A proline, carried on a loop next to a glycine, lay in the middle of this binding site. The target was a bacterial sulfocyanin-like C-terminal domain-containing protein, and the binder was a 71-residue miniprotein. Every structure and binding effect described here was inferred by computation, and none was observed in an experiment.

The target sequence: MRRPMRWTMRVRRGLLLAGTLLLGAVGARAQSAKSGKIDPTWLRADAASKTAEFKLVAGLTEANGGMNFNGFGRGGLVLTVPRGWNVVFHFKNEDPNLPHSVEVIADAEVIPVGPVPPAFEHATTGRIEQGFPTGQGTDVRFVPGKAGSFLIFCAVPGHGVAGMWIRLAVSDAVDKPALATAPER

The starting binder: MLEIEEKDSYIEIFFKKKGKYYVLIAPKKSSQTFLIFELDDDGEYLGVARQVFAKDKEEALEEVKKFLEED

Modelled complex:
């Protein structure tokens, strides 16, 4: 029986050599967005305290079998925050069927199957592999000290690879937080 | 043939059916709905093929056997 190299979780050799010219088409392969609409009450900002508060709801809709944040998956929602602001996620699981958790991780082409170290200290709900049951949640409080692209993802094993993640952009070029939709990846 | 990889927080059960590759992801710390994914030939995740409920590794293996025995 033949096993592909990627059964052992290894990168295929040939893809790296062809990637420079073909990467321009990668965005066209993104799954069609089944995005909802942004609710402006999800994000509150206080410039005096440099604080962004984000209402983060697992399973807000039935999209992707409940494996969504605020009705979005596969990076279809982007939270942008200024670097160094206090960030608060008010997390709640509203999925009637599945437990969920939250972890902020460095952006990667390969979404982890389960928990990995968070990108920022305290940037996790806890219970990351068990998740929180329906109707439960917690606050996540962290300070993103480095600019870049990050993922807000469910660390319950299997959920991230199923598409349960959205994006966090930490920027030196903005003076207030914002929510925006983006093409799914 | 089943191939089992055990991680700290979950178990991976790899299997093949009708020329397609699959993995069941079984979290170790709670009973819940587990996910069976279809994989491409390079081992990349194509999507959820099935949600199954199992309380432990042994029930997860039974769900894989049921999946394998379906037409």
């Amino acid at each position: 029986m033949r096993r592909p190299m990627r059964w052992t979780m290894r990168v295929r050799r040939g893809l790296l050599l062809a990637g420079t010219l073909l990467l321009g088409a990668v965005g066209a392969r993104a799954q069609s967005a089944k995005s909802g609409k942004i609710d402006p009450t999800w994000l509150r900002a206080d410039a005096a305290s440099k604080t962004a508060e984000f209402k983060l709801v697992a399973g807000l809709t039935e999209a992707n079998g409940g494996m969504n944040f605020n009705g979005f998956g596969r990076g279809g929602l982007v939270l942008t925050v200024p670097r160094g602001w206090n960030v608060v996620f008010h997390f709640k699981n509203e999925d009637p069927n599945l437990p969920h958790s939250v972890e902020v991780i460095a952006d990667a082409e390969v979404i982890p199957v389960g928990p990995v170290p968070p990108a920022f200290e305290h940037a996790t709900t806890g219970r990351i592999e068990q998740g929180f049951p329906t109707g439960q949640g917690t606050d996540v409080r962290f300070v993103p000290g480095k600019a870049g692209s990050f993922l807000i993802f469910c660390a319950v094993p299997g959920h991230g690879v199923a598409g349960m993640w959205i994006r966090l952009a930490v920027s030196d070029a903005v003076d207030k937080p914002a929510l925006a939709t983006a093409p799914e990846r | 043939m089943l191939e089992i990889e055990e991680k700290d927080s979950y178990i991976e059960i790899f299997f093949k059916k009708k020329g397609k590759y699959y993995v069941l992801i079984a979290p170790k710390k709670s009973s819940q709905t587990f996910l069976i994914f279809e994989l491409d030939d390079d081992g990349e995740y194509l999507g959820v093929a099935r949600q199954v409920f199992a309380k432990d590794k042994e029930e997860a293996l039974e769900e894989v056997k049921k999946f394998l025995e379906e037409d």

That proline was the target's P157, and the binder's Y10, I25 and P27 gathered around it. Further along the binder's sheet, L35 and F37 covered the target's M67, G158, V161 and A162, while the binder's K29 formed a salt bridge with the target's E129. Each variant was compared with the parent sequence, meaning the best design up to that point, and inherited nothing from discarded variants.

We began with S9→R, in a loop, and Q51→I, on strand 5, which together gave a predicted loss. Serine had rested against the target's E129; arginine formed a salt bridge there and also reached P115. Isoleucine traded faint contact with the target's G65 and M67 for faint contact with L98. The binder moved, and its Y45 left the target's V113, so the new charge pair came with costs elsewhere.

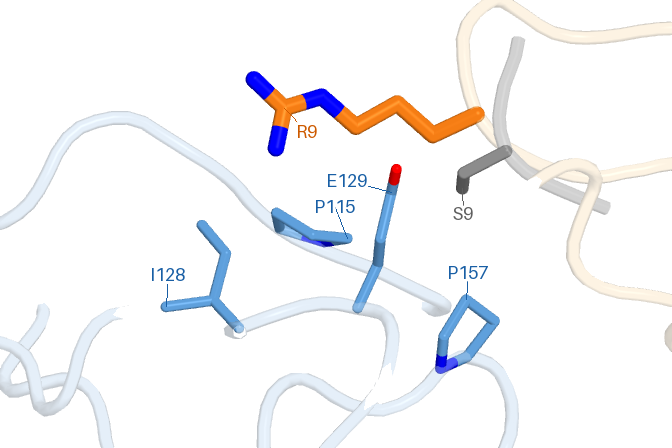
S9→R near the target's P115, E129 and P157, with the old side chain gray, the new one orange and target residues blue. Only one of the repeated predictions is pictured each time, with dashes for its possible hydrogen bonds; the discussion ignores those that don't recur across predictions.

P27→E on strand 3, with D41→V in a loop, was expected to be a much weaker binder. Glutamate kept proline's contact with the target's P157 and added E129 and Q130, while valine only grazed R10. The binder's K29 lost its packing against E129 and Q130. Placing one acid beside another may have disturbed this corner.

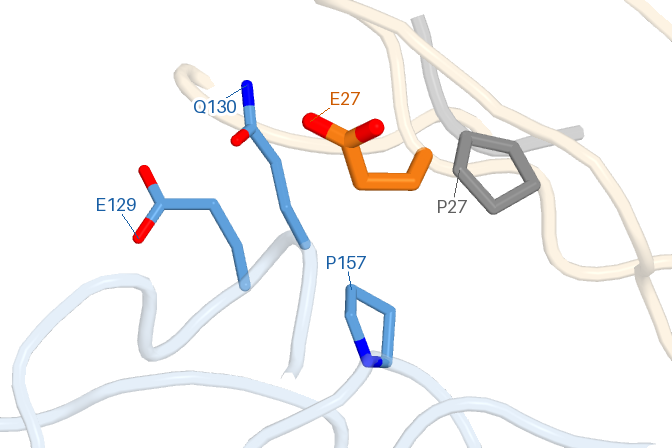
P27→E beside the target's E129, Q130 and P157.

Two loop changes, D42→Q and Y45→M, were predicted to be strongly deleterious. Glutamine gained a backbone hydrogen bond with the target's R13, where aspartate had had no lasting partner. But tyrosine had spanned the target's V113 and V161, and methionine held only V161. A broad ring may bridge those valines better than a flexible chain.

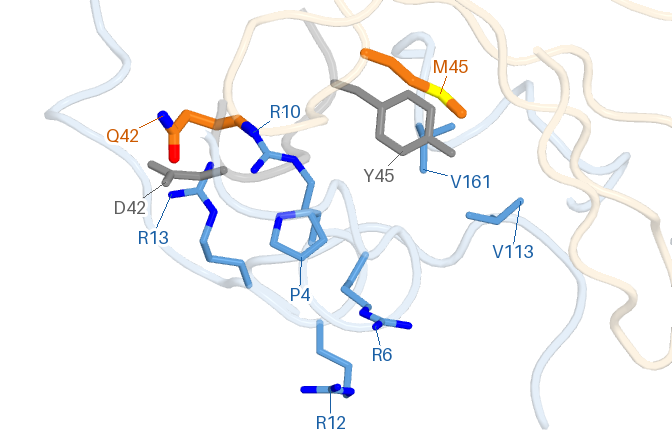
D42→Q and Y45→M, with target residues including R13, V113 and V161.

Y10→L on strand 2, paired with D41→L, produced a large predicted loss. Tyrosine had lain against the target's V113 and P157, whereas the aspartate had had no regular contact. The variant could not be placed reliably on the target. Aromatic rings stack well on proline, which makes Y10 the likelier cause, though the pair was not separated.

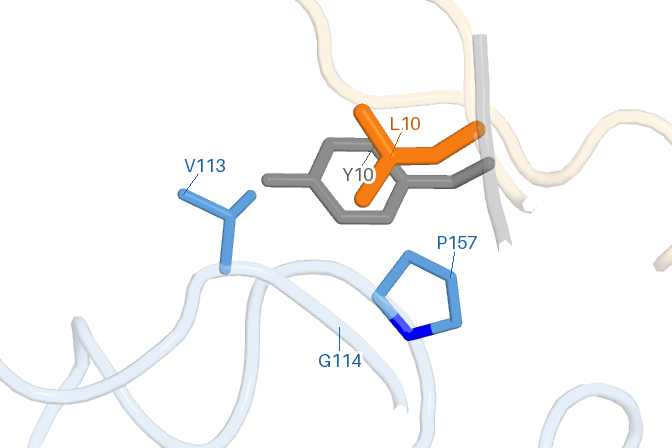
Y10→L with the target's V113, G114 and P157.

F14→Y on strand 2 and F37→R on strand 4 were far inferior by the score. The phenylalanines had met the target's W7 and its G158, V161 and A162 patch, respectively. Again no trustworthy complex emerged. Arginine would bring a charge onto a nonpolar surface, a plausible reason for the loss.

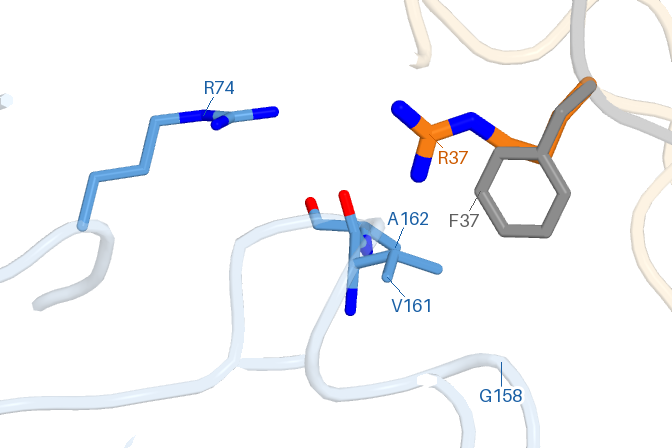
F37→R laid onto the earlier design's pose, near the target's G158, V161 and A162.

F37→I, made alone, was also predicted to be strongly deleterious. Isoleucine merely brushed the target's G158 and V161 and no longer reached A162. As the binder resettled, its Y45 picked up the target's R74 and A162, but its K29 lost both E129 and Q130. Hydrophobicity alone was apparently insufficient here, and the reach and flat face of the ring seemed to matter.

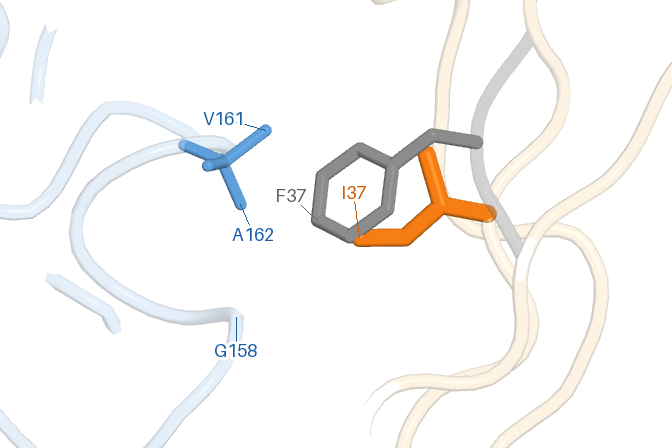
F37→I facing the target's G158, V161 and A162.

With E12→D, on strand 2, the design was expected to be a weaker binder. Neither acid held on to the target, although the binder's Y45 slipped off V113. The contacts offer little explanation; aspartate's poor fit to strands is one possibility.

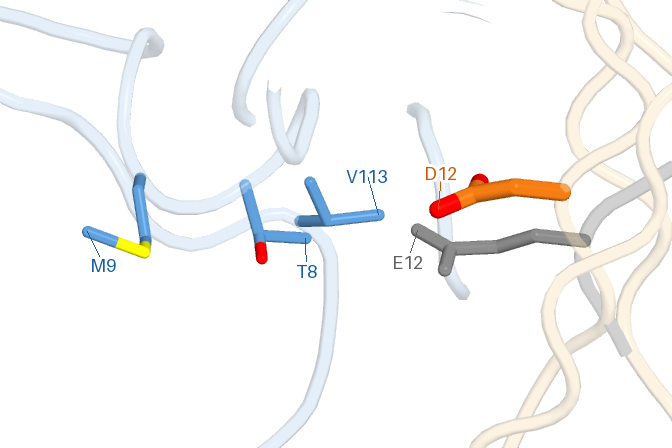
E12→D with the target's T8, M9 and V113.

Next came E12→T, T33→D on strand 4 and D42→E, for a large predicted loss. The new threonine found the target's W7, and the new glutamate skimmed R10 and R13. However, the binder's T33 had sat against the target's L98, which aspartate scarcely reached, and a charge is a poor partner for leucine. The binder's L35, F37 and Y45 each lost a contact too, so the damage was widespread.

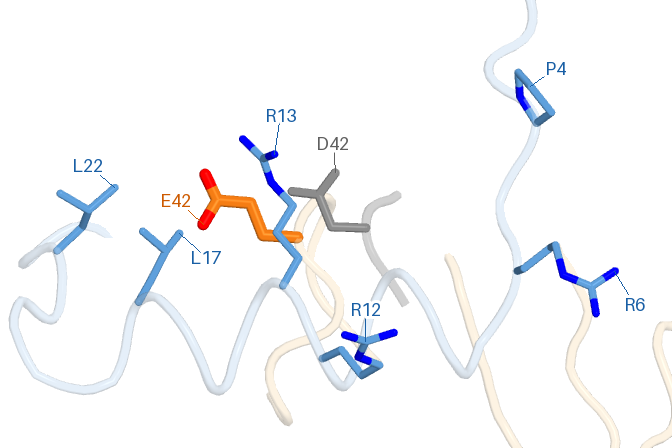
D42→E among target residues including R6, R12 and R13.

Y21→F, on strand 3, was predicted to be neutral. Both rings leaned on the target's W7, suggesting that the hydroxyl contributed little. The parent sequence was retained.

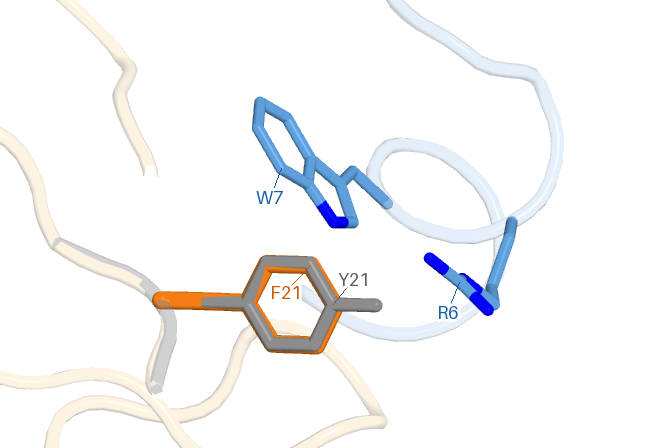
Y21→F by the target's R6 and W7, with the old binder laid onto the new pose.

The combination of S9→G, L35→Y and D42→E was expected to bind far more weakly. Serine had touched the target's E129, and leucine, on strand 4, had fitted against M67 and G158. Tyrosine might have crowded that spot, or glycine loosened the loop, but with no dependable model of the complex these remained guesses.

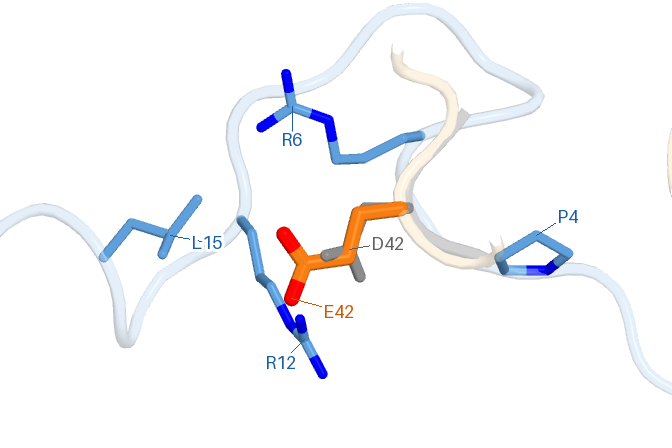
D42→E laid onto the earlier design's pose, near the target's R6, R12 and L15.

E3→D, F15→T and V48→I, on strands 1, 2 and 5, proved far inferior by the score. Glutamate had lain against the target's R3 and W7, while the shorter aspartate only skirted R2, R3 and P4. Threonine gave up a slight contact with W7, and isoleucine improved on valine's weak contact with M67. Meanwhile the binder's K29 came away from E129 and Q130, and no single change could be blamed.

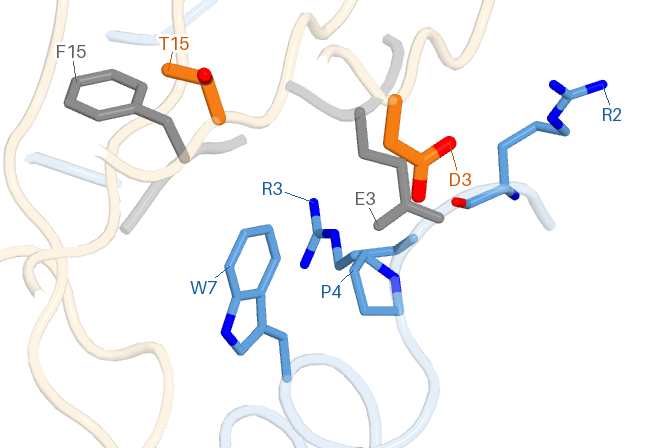
E3→D and F15→T with the target's R2, R3, P4 and W7.

I25→T, on strand 3, brought a predicted loss. Isoleucine had touched the target's V113, P157 and G158, and threonine kept only the latter two. The binder gained some contacts as it moved, but lost its K29 salt bridge. A hydroxyl probably suited this nonpolar spot poorly.

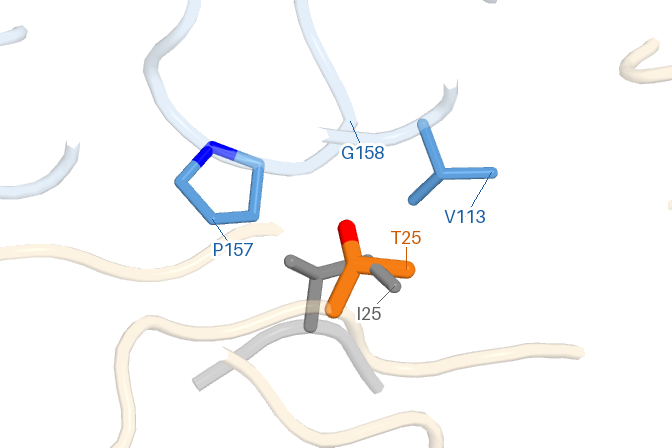
I25→T against the target's V113, P157 and G158.

Q51→R brought a predicted gain. Glutamine had only just reached the target's G65 and M67, whereas arginine lay against G65 and hydrogen-bonded to its backbone. Glycine leaves the backbone accessible, and a long hydrogen-bond donor can plausibly exploit that. Since this change came alone, it earned the credit, and the variant became the parent sequence.

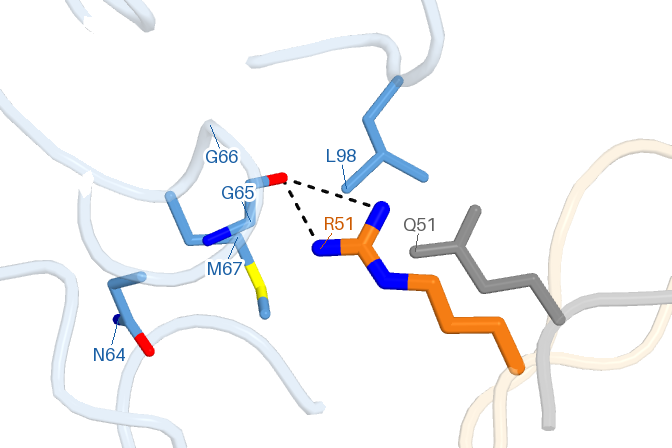
Q51→R beside the target's G65, G66, M67 and L98.

K29→F in a loop, with E63→Q in the helix, was superior by the score. Phenylalanine gave up the salt bridge but still covered the target's E129 and Q130, and the binder's S31 now met the target's P99. Position 63 stayed clear of the target. A ring can rest on the carbon stems of polar side chains, which may explain the result, although the two changes were not tested apart. Both were carried forward.

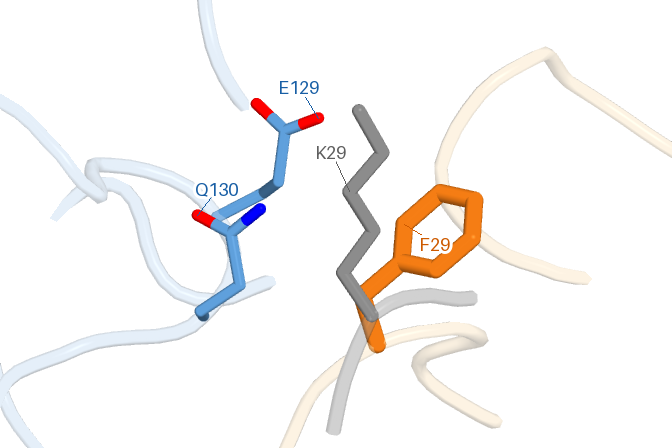
K29→F with the target's E129 and Q130.

I25→V, S30→G in a loop and F53→K on strand 5 were together predicted to be beneficial. Valine let go of the target's G158 but, unlike the earlier threonine, kept V113 as well as P157. Glycine weakened serine's contact with the target's Q130, and neither residue at 53 engaged the target. The contacts did not explain the gain, but all three changes entered the parent sequence.

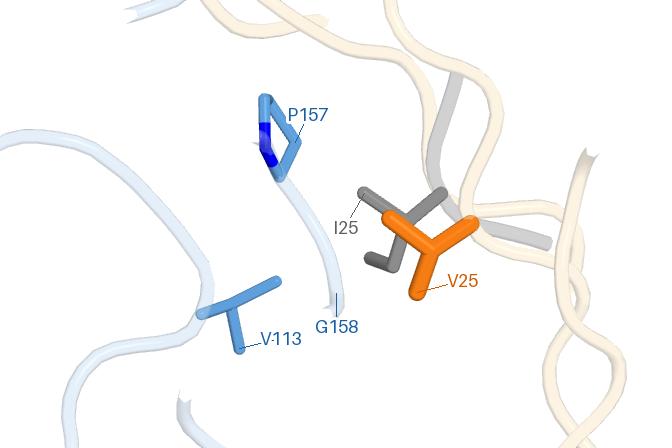
I25→V with the target's V113, P157 and G158.

F14→K, V25→I and the loop change Q32→H left predicted binding about the same. Isoleucine met the target's V113 and P157 just as valine had. The binder's F14 had by now lost its contact with W7, and neither lysine nor either residue at 32 found a partner. Position 25 seemed to accept either branched hydrocarbon, and the parent sequence stayed.

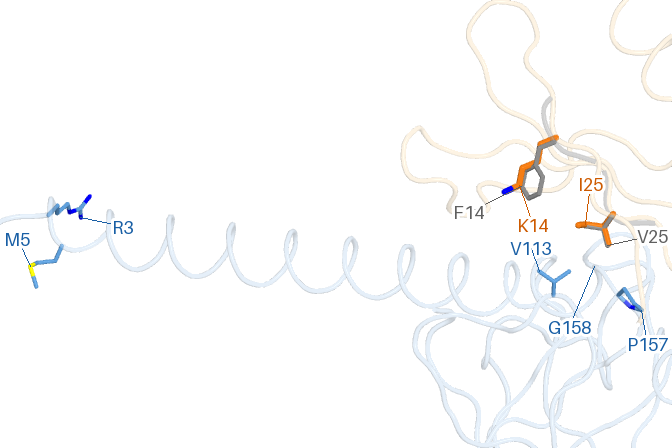
V25→I and F14→K, with target residues including M5, V113 and P157.

F15→M, P27→V and L35→F were expected to make a much weaker binder. Position 15 was away from the target, and valine preserved proline's contact with P157. Phenylalanine kept the target's M67 but exchanged G158 for L98. As with the earlier tyrosine, a ring at 35 may have been too bulky, though both came with other changes.

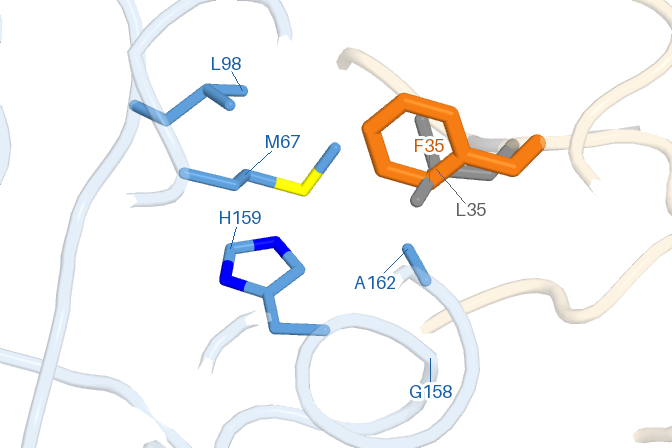
L35→F among the target's M67, L98, G158 and A162.

F14→D, F15→Q and the loop change S31→H led to a large predicted loss, with no credible binding arrangement. Serine had nestled against the target's P99, where histidine might not fit. Neither phenylalanine had been holding the target, but replacing two neighboring strand hydrophobes with polar residues could have undermined the binder's own fold.

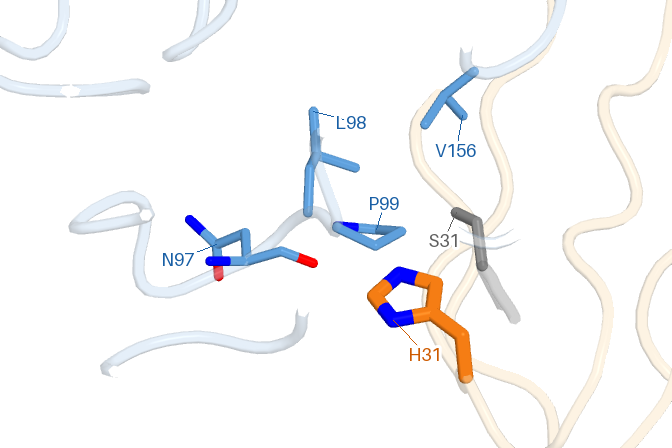
S31→H near the target's N97, L98, P99 and V156.

The best design overall was therefore the one carrying I25→V, K29→F, S30→G, Q51→R, F53→K and E63→Q. It was far superior to the start by the score, and its interface was predicted with confidence.

The final binder: MLEIEEKDSYIEIFFKKKGKYYVLVAPKFGSQTFLIFELDDDGEYLGVARRVKAKDKEEALEQVKKFLEED

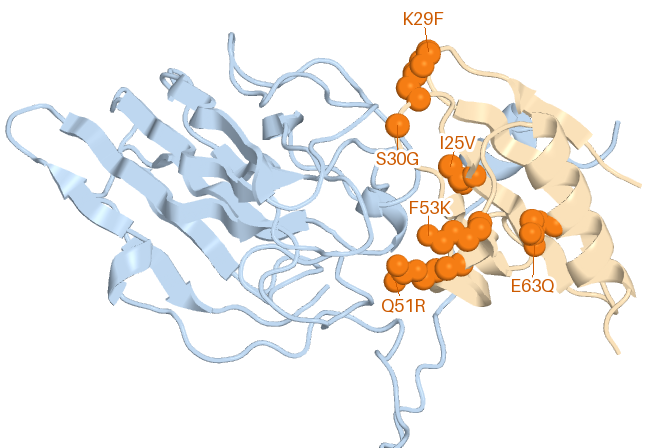
The whole final complex, with the target pale blue, the binder pale orange and side chains that differ from the start as orange spheres.

So what did this target want? The predictions favored nonpolar cover for its central loops: the binder's Y10, P27 and a valine or isoleucine at 25 around the target's P157 and V113, leucine at 35 against M67 and G158, phenylalanine at 37 over G158, V161 and A162, and Y45 bridging V113 and V161. At the rim, they favored arginine at 51 for the target's G65 backbone and, less certainly, phenylalanine at 29 over E129 and Q130, with the small S31 and T33 beside P99 and L98.

Single changes argued against threonine at 25, isoleucine at 37 and aspartate at 12. Combined changes more tentatively warned against charges at 27, 33 or 37, rings at 35, and giving up the tyrosines at 10 and 45. New polar contacts at the edge did not yield a predicted gain when central packing was lost along the way.